Nanobody variants against a bacterial BrnT family toxin

Target, a BrnT family toxin: MQFEWDDNKAKRNERKHRVSFSEAMTSFYDPRQVAFYDVDHSNDEDRDLLLGHSSQGRLLLVSYTLRGNTIRIISARRATRQEEKDYARGI

Starting nanobody (VHH): QWQLVESGGGLVQAGGSLRLSCTASGFTGSVFSWGWYRQTAGNEREWVAFINHLGLPNYADSVKGRFTISRDNAKNTVYLQMNSLKPEDTAVYYCAAKPFSSLSSSWGQGTPVTVSS

In silico complex, binder last:
């Protein structure tokens, strides 16, 4: 399993959200992670949302798509208060 | 109604191996992630291993390098290969499965593992 992303998108995302895609990929190892379909953006491409703690301890929402054995990170941001509540109701 | 059914537990000597299995019987959806937990009497369940729908595993430090989690999506089954077992691995082992878009897991009934010295 490999991760990939567009370097220009990663730079824009880090400027806007203060989250690097390198940090975002660590959220995929949170054992309490939750995934959702991205219903607003799934017309052209199967996009999913992952809610998980990064290795830095922040709860992130990561938008990604799966291409074979490659995970493409599209965007990443810190969770909203509602998303934190949703995550806390898990396991 | 679907259920999680664990199997593969038992009595084994220290240094030995066991392979646990857990099957989602009667399930028609997709399992997003599987987990294994263990519990000793009077204590909280302890997380042991996790694997998501992308095949990315993670392990508790206490079992890293000795235990391997894997999944078979065609059979809706998760496995825990437990090698180099120690007496402190003695517990009831529970599998957990989280369907896609679910905030919470479903739990099995547990399978006892005893590791004797």
């Amino acid at each position: 399993m490999q991760f990939e992303w567009d370097d220009n998108k990663a730079k824009r995302n880090e400027r806007k959200h203060r989250v690097s895609f390198s940090e975002a990929m660590t959220s995929f190892y949170d054992p309490r992670q939750v995934a959702f379909y991205d219903v607003d953006h799934s017309n052209d491409e199967d996009r999913d949302l992952l809610l998980g703690h990064s290795s830095q301890g922040r709860l992130l929402l990561v938008s990604y798509t799966l291409r074979g054995n490659t995970i493409r990170i599209i965007s990443a941001r810190r969770a909203t208060r509602q998303e934190e509540k949703d995550y806390a109701r898990g396991i | 109604q679907w259920q999680l059914v664990e199997s593969g537990g038992g009595l084994v000597q220290a240094g030995g191996s066991l392979r646990l299995s857990c099957t989602a019987s009667g399930f028609t959806g997709s399992v997003f992630s599987w987990g294994w937990y263990r519990q000793t009497a009077g204590n909280e369940r302890e997380w042991v291993a996790f694997i998501n729908h992308l095949g990315l595993p993670n392990y508790a430090d206490s079992v890293k390098g000795r235990f391997t989690i894997s999944r078979d999506n065609a059979k809706n089954t998760v496995y825990l290969q437990m090698n180099s077992l120690k007496p402190e691995d003695t517990a009831v082992y529970y599998c957990a499965a989280k369907p896609f878009s679910s905030l919470s897991s479903s739990w099995g009934q547990g399978t006892p593992v005893t590791v004797s010295s």

The site centred on the target's stretch from Phe28 to Tyr37, which runs from a helix through a loop into a strand. The binder's CDR2 covered the helical end and a neighbouring hydrophobic patch that included target Leu66 and Ile71. CDR1 and CDR3 met the loop and strand, and framework Trp47 rested on target Pro31. Residues are numbered sequentially along each chain, not by an antibody scheme. All structures and binding effects described here, however plausible, were computed rather than measured.

Each candidate was made from the baseline, the best design up to that point, and compared with it. Replacements always refer to the binder.

With Lys98→Leu and Leu103→Phe, both in CDR3, the first candidate was predicted to rank below the starting design. Lys98 had hydrogen-bonded to the backbone of target Gln33, and Leu103 had lain against target Phe36 and Asp86. The candidate could not be placed reliably on the target. A leucine side chain cannot make the lysine's bond, but this pair alone did not show which replacement was responsible.

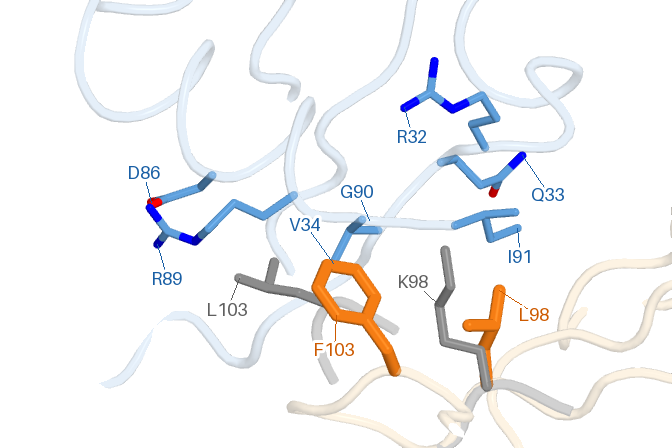
Lys98→Leu and Leu103→Phe overlaid on the baseline pose near target Gln33, Val34 and Asp86, with old side chains gray, new ones orange and target residues blue. The close-ups each come from a single predicted structure, whose polar contacts are dashed; only those that persist from model to model count as bonds in the text.

The candidate with Ser33→Thr in CDR1 and Phe100→Ile in CDR3 was expected to gain affinity. Thr33 packed against target Gln33, where serine had made no lasting contact, and binder Phe50 reached target Tyr29. Ile100 gave up the ring's contacts with target Ala35, Phe36 and Tyr37, and binder Ser101 lost its backbone bond to Ala35. These mixed changes did not clearly explain the gain, and neither replacement could be credited alone. Both entered the baseline.

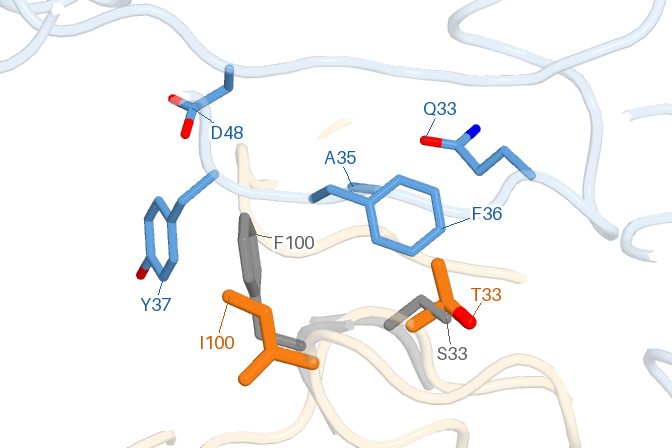
Ser33→Thr and Phe100→Ile with target Gln33, Ala35, Phe36 and Tyr37.

Leu54→Met in CDR2 with Leu103→Pro in CDR3 was a heavy loser for predicted binding. Leu54 had nestled among target Phe28, Tyr64, Leu66 and Ile71, while Leu103 had met target Phe36 and Asp86. No dependable complex emerged. Proline restricts the backbone and may have distorted CDR3, though two hydrophobic contacts had been altered at once.

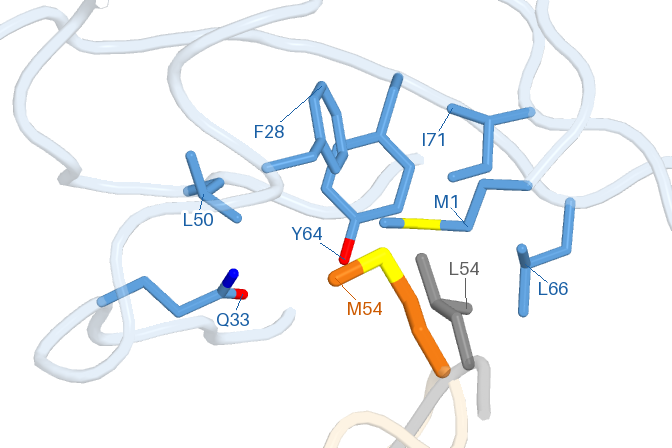
Leu54→Met among target Phe28, Tyr64, Leu66 and Ile71.

Bearing Leu56→Tyr in CDR2, the binder was modelled to bind far less strongly. The leucine had touched target Met1, Phe28, Tyr29 and Ile71. The new binding geometry was uncertain, but a longer, rigid side chain with a polar tip may have fitted poorly in this largely nonpolar spot.

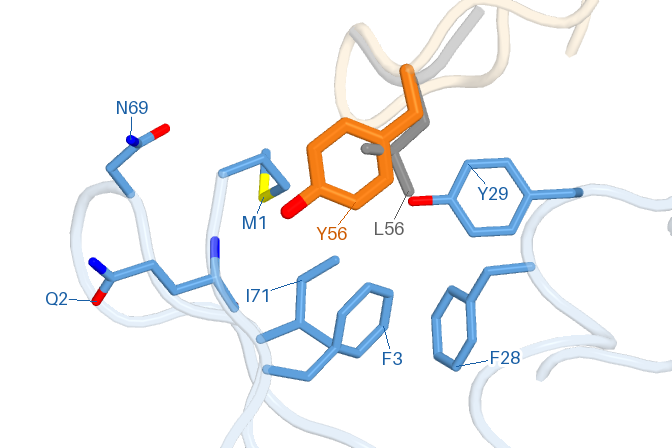
Leu56→Tyr overlaid on the baseline pose beside target Met1, Phe28, Tyr29 and Ile71.

With Phe50→Met in CDR2 and Ser104→Met in CDR3, the candidate fell below the baseline in predicted binding. Phe50 had spanned target Tyr29, Asp30, Pro31 and Gln33, whereas methionine kept only Pro31. Binder position 104 merely grazed the target's C-terminal end with either residue, and binder Ser101 gained a contact with target Tyr37. Losing the ring's broad coverage was a plausible cause, although it was not tested separately.

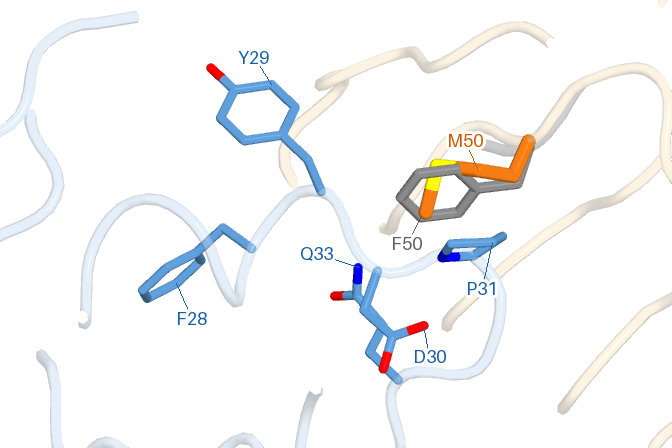
Phe50→Met against target Tyr29, Asp30, Pro31 and Gln33.

The CDR3 candidate with Lys98→Tyr and Leu103→Arg was expected to lose a great deal of affinity. In the baseline, Lys98 bonded to the backbone of target Arg32 and Gln33, and Leu103 lay on target Phe36 and Asp86. Arginine might in principle pair with that aspartate, but no trustworthy arrangement was found, and the loss could not be divided between the replacements.

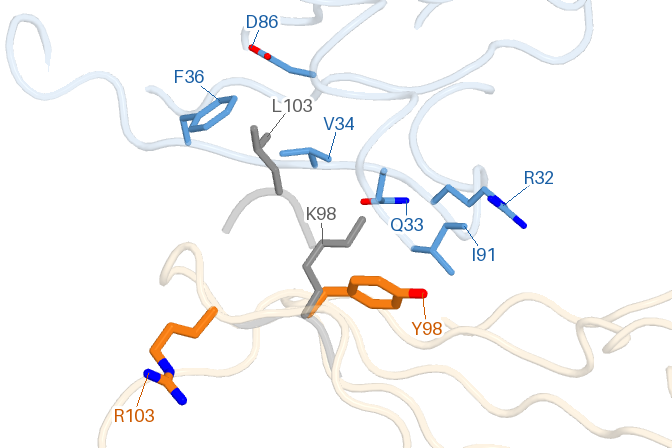
Lys98→Tyr and Leu103→Arg overlaid on the baseline pose near target Arg32, Gln33, Phe36 and Asp86.

Leu54→Phe in CDR2 with Lys98→Asp in CDR3 counted as a large loss for computed binding. The first enlarged the side chain facing the patch around target Phe28 and Leu66. The second put a short, negative group where lysine had donated hydrogen bonds to the target's backbone. Carbonyl oxygens are poor partners for aspartate, but with the binder's placement unresolved, that explanation remained an inference.

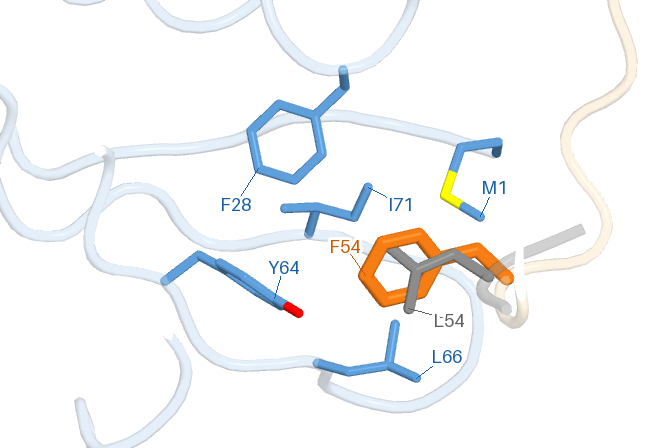
Leu54→Phe with target Met1, Phe28, Tyr64, Leu66 and Ile71.

Carrying Ser102→Trp in CDR3, the binder was predicted to bind much more weakly. The serine had only brushed target Val34, so lost contacts did not explain the drop, and the candidate had no convincing bound position. The bulky indole may have disturbed the shape of the loop.

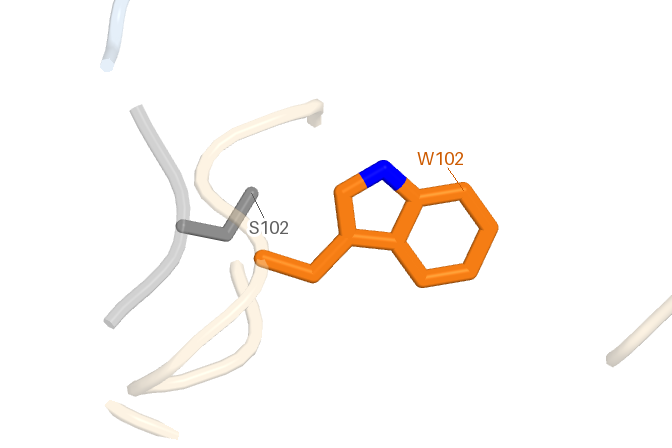
Ser102→Trp, with no target residue near enough to be drawn.

With Ile100→Leu in CDR3, the candidate ranked alongside the baseline in predicted binding. Isoleucine had made no persistent contact and leucine just skimmed target Ala35, consistent with little separating the two isomers here. The baseline kept Ile100.

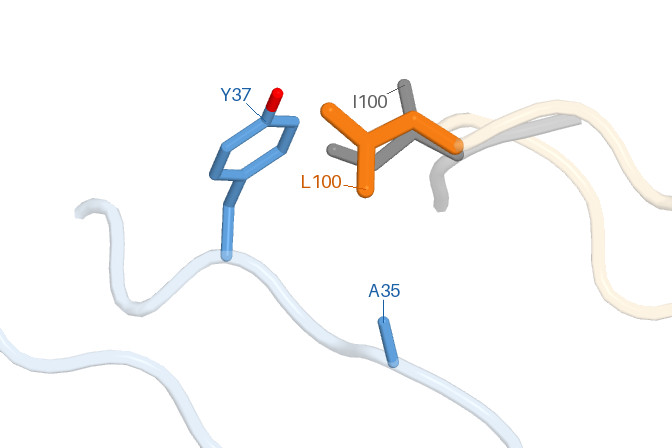
Ile100→Leu near target Ala35 and Tyr37.

The Leu54→Ile candidate was expected to lose affinity. This CDR2 side chain kept target Leu66 and Ile71 and picked up Met1, but let go of the target's aromatic Phe28 and Tyr64. Binder Asn52 also stopped packing against target Gln33. Isoleucine branches closer to the backbone than leucine, so shape seemed to matter here as well as hydrophobicity.

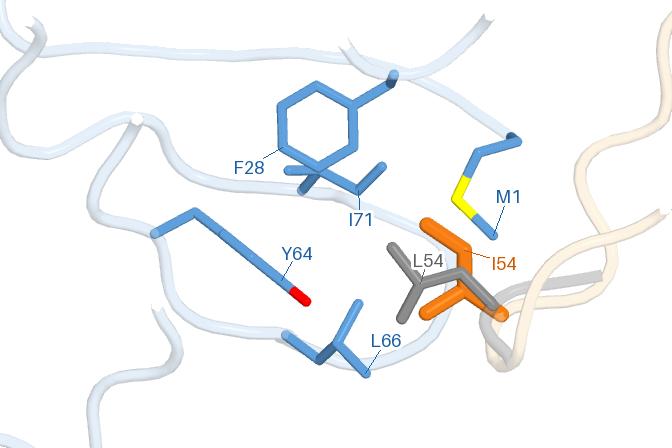
Leu54→Ile among target Met1, Phe28, Tyr64, Leu66 and Ile71.

Asn58→Ile in CDR2 was a loser for modelled binding by a wide margin. The asparagine had hydrogen-bonded to the backbone of target Tyr29, which an isoleucine side chain cannot do. No reliable complex was obtained, but the result suggested that this position needed a polar group.

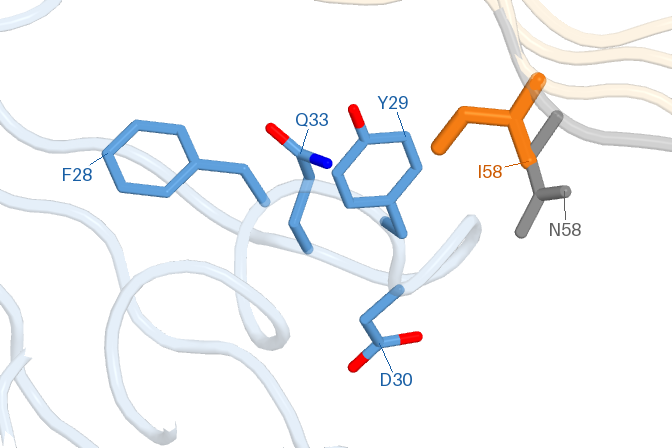
Asn58→Ile beside target Phe28, Tyr29 and Asp30.

Bearing His53→Met and Asn58→Trp in CDR2, the binder was computed to bind far less strongly. Both original residues had made hydrogen bonds, His53 to target Tyr64 and Asn58 to the backbone of target Tyr29. Both successors were more hydrophobic. Their contacts could not be established, nor could each one's share of the loss.

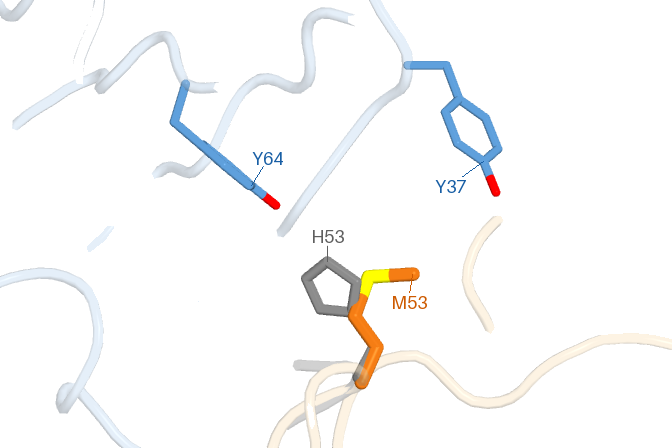
His53→Met overlaid on the baseline pose near target Tyr37 and Tyr64.

With Asn58→Ser, the candidate was predicted to rank below the baseline. Serine stayed in faint contact with target Tyr29 but lost the hydrogen bond. Elsewhere, binder Lys98 gained a bond to the backbone of target Gly90, and binder Leu103 slipped off target Asp86. Polarity alone was apparently insufficient at this CDR2 position, probably because serine lacked the reach of asparagine.

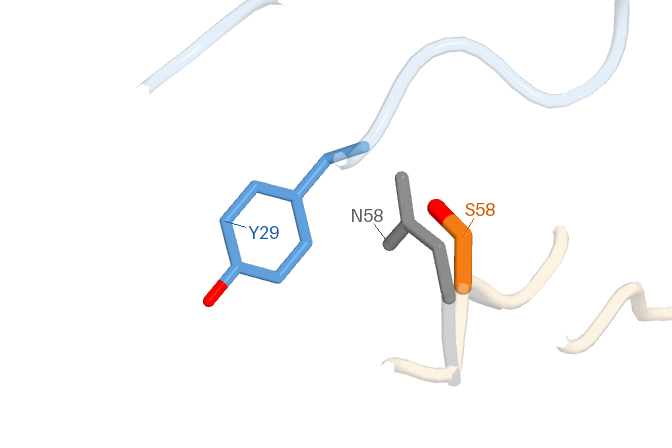
Asn58→Ser next to target Tyr29.

The Lys98→Asn candidate was expected to suffer a large drop in affinity. It removed the CDR3 amine that had bonded to the backbone of target Arg32 and Gln33, and the binder's position became uncertain. Asparagine can donate hydrogen bonds, but it is short and neutral. A need for lysine's length, charge or both would also fit the losses in the candidates carrying leucine, tyrosine or aspartate here.

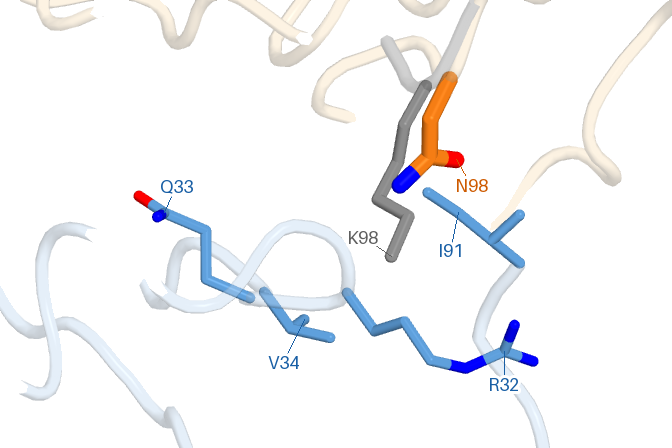
Lys98→Asn with target Arg32, Gln33, Val34 and Ile91.

Ser105→Arg in CDR3 came out a loser for predicted binding. Serine had packed against target Ile91 and shared a backbone-to-backbone hydrogen bond with it. Arginine still touched that residue and bonded to its backbone, but brought a positive charge close to target Arg32. Repulsion between the two was a likely cost.

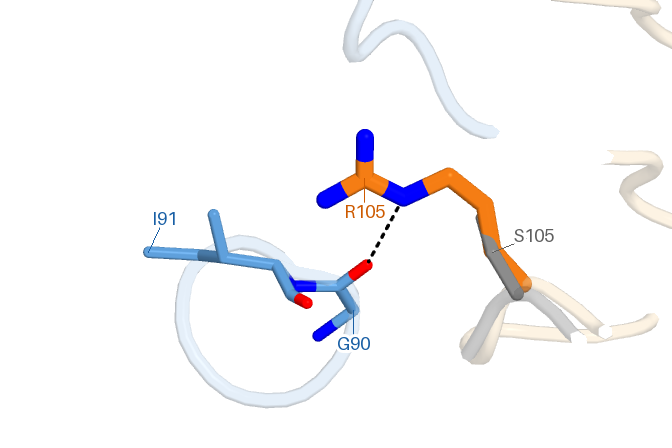
Ser105→Arg beside target Gly90 and Ile91.

Bearing Leu103→Phe alone, the binder was predicted to bind more strongly. The CDR3 ring kept target Phe36 and Asp86 and added Val34, Leu51 and Tyr87, apparently filling a hydrophobic recess that leucine had only partly occupied. Binder Ile100 now met target Ala35 and Phe36, and binder Asn58 leaned on target Tyr29, although binder Thr33 lost target Gln33. Phe103 joined the baseline. This pointed to Lys98→Leu as the probable liability in the first candidate.

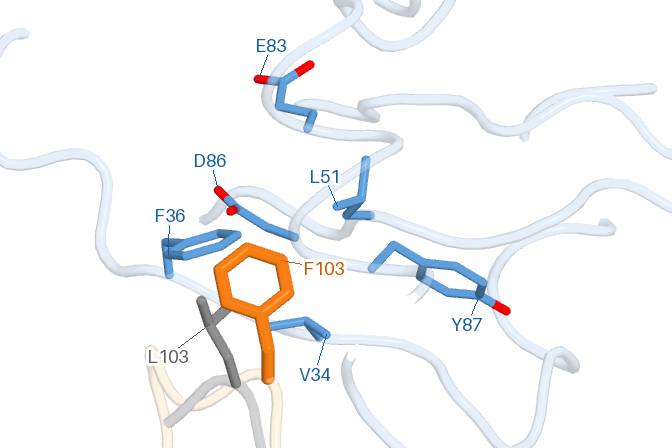
Leu103→Phe among target Val34, Phe36, Leu51, Asp86 and Tyr87.

With Leu54→Phe in CDR2, the candidate rose above this new baseline in predicted binding. The ring retained target Phe28, Tyr64, Leu66 and Ile71 and extended to Met1. Binder Phe32 gained target Leu50, and binder Thr33 regained target Gln33. In exchange, binder His53 lost its bond to target Tyr64, and binder Leu56 and Asn58 stopped packing against target Phe28 and Tyr29, respectively. Fuller coverage of the patch seemed to outweigh these losses, which suggested that Lys98→Asp had spoiled the earlier pairing. Phe54 was carried forward.

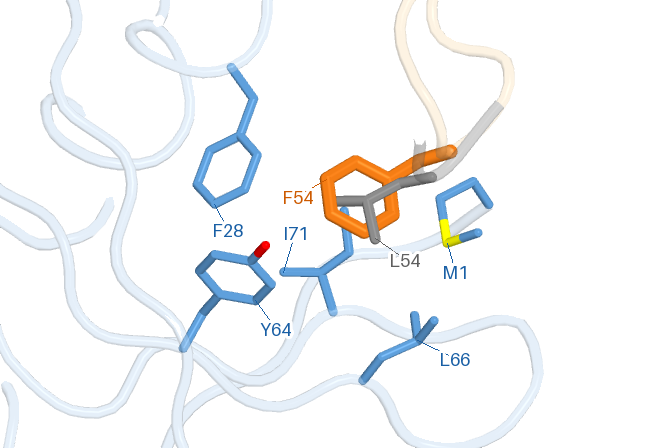
Leu54→Phe facing target Met1, Phe28, Tyr64, Leu66 and Ile71.

The Phe54→Met candidate was expected to lose affinity. Methionine held most of the patch but no longer reached target Met1. Binder Asn52 and Lys98 lost their bonds to the backbone of target Phe28 and Gln33, respectively, and binder Phe32 left target Leu50, while binder Asn58 recovered its packing on target Tyr29. The flexible chain may have seated the interface less firmly than the ring. Phe54 stayed.

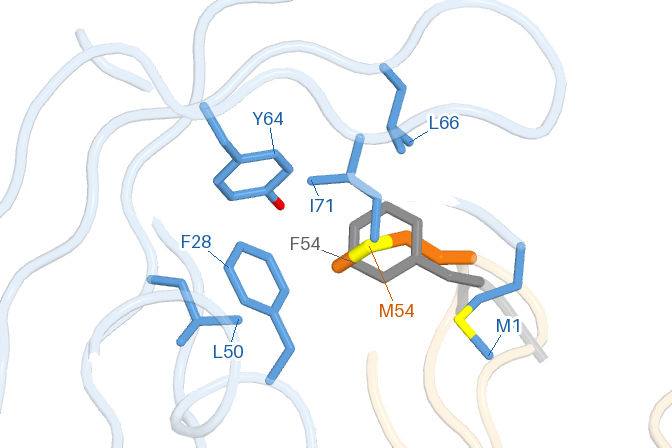
Phe54→Met with target Met1, Phe28, Leu50, Tyr64, Leu66 and Ile71.

The best design overall carried Ser33→Thr, Leu54→Phe, Phe100→Ile and Leu103→Phe. It ranked far above the start in predicted binding, and its interface was modelled with confidence.

Final nanobody: QWQLVESGGGLVQAGGSLRLSCTASGFTGSVFTWGWYRQTAGNEREWVAFINHFGLPNYADSVKGRFTISRDNAKNTVYLQMNSLKPEDTAVYYCAAKPISSFSSSWGQGTPVTVSS

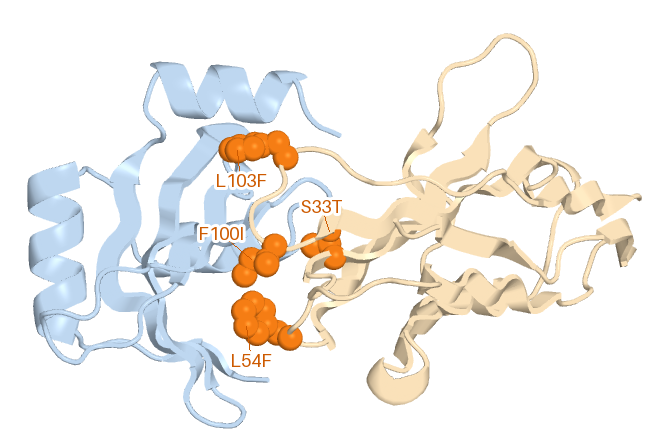
The whole final complex, with the target pale blue, the binder pale orange and the side chains that differ from the start as orange spheres.

For this target, the predictions favored two aromatic anchors on the binder: Phe54 on the patch formed by target Met1, Phe28, Tyr64, Leu66 and Ile71, and Phe103 against target Val34, Phe36, Leu51 and Tyr87. They also favored polar side chains long enough to reach the target's backbone, with binder Lys98 bonding to target Arg32 and Gln33, and binder Asn58 to target Tyr29. The preferred binder kept Leu56 beside the first patch and Phe50 across the loop around target Pro31. Its Thr33 and Ile100 were supported only as a pair, and leucine had done about as well at 100.

On the binder, the predictions argued against replacing Lys98, shortening Asn58 or making it hydrophobic, and putting isoleucine or methionine at 54. They also disfavored tyrosine at 56, tryptophan at 102, and arginine at 105, where its charge approached target Arg32.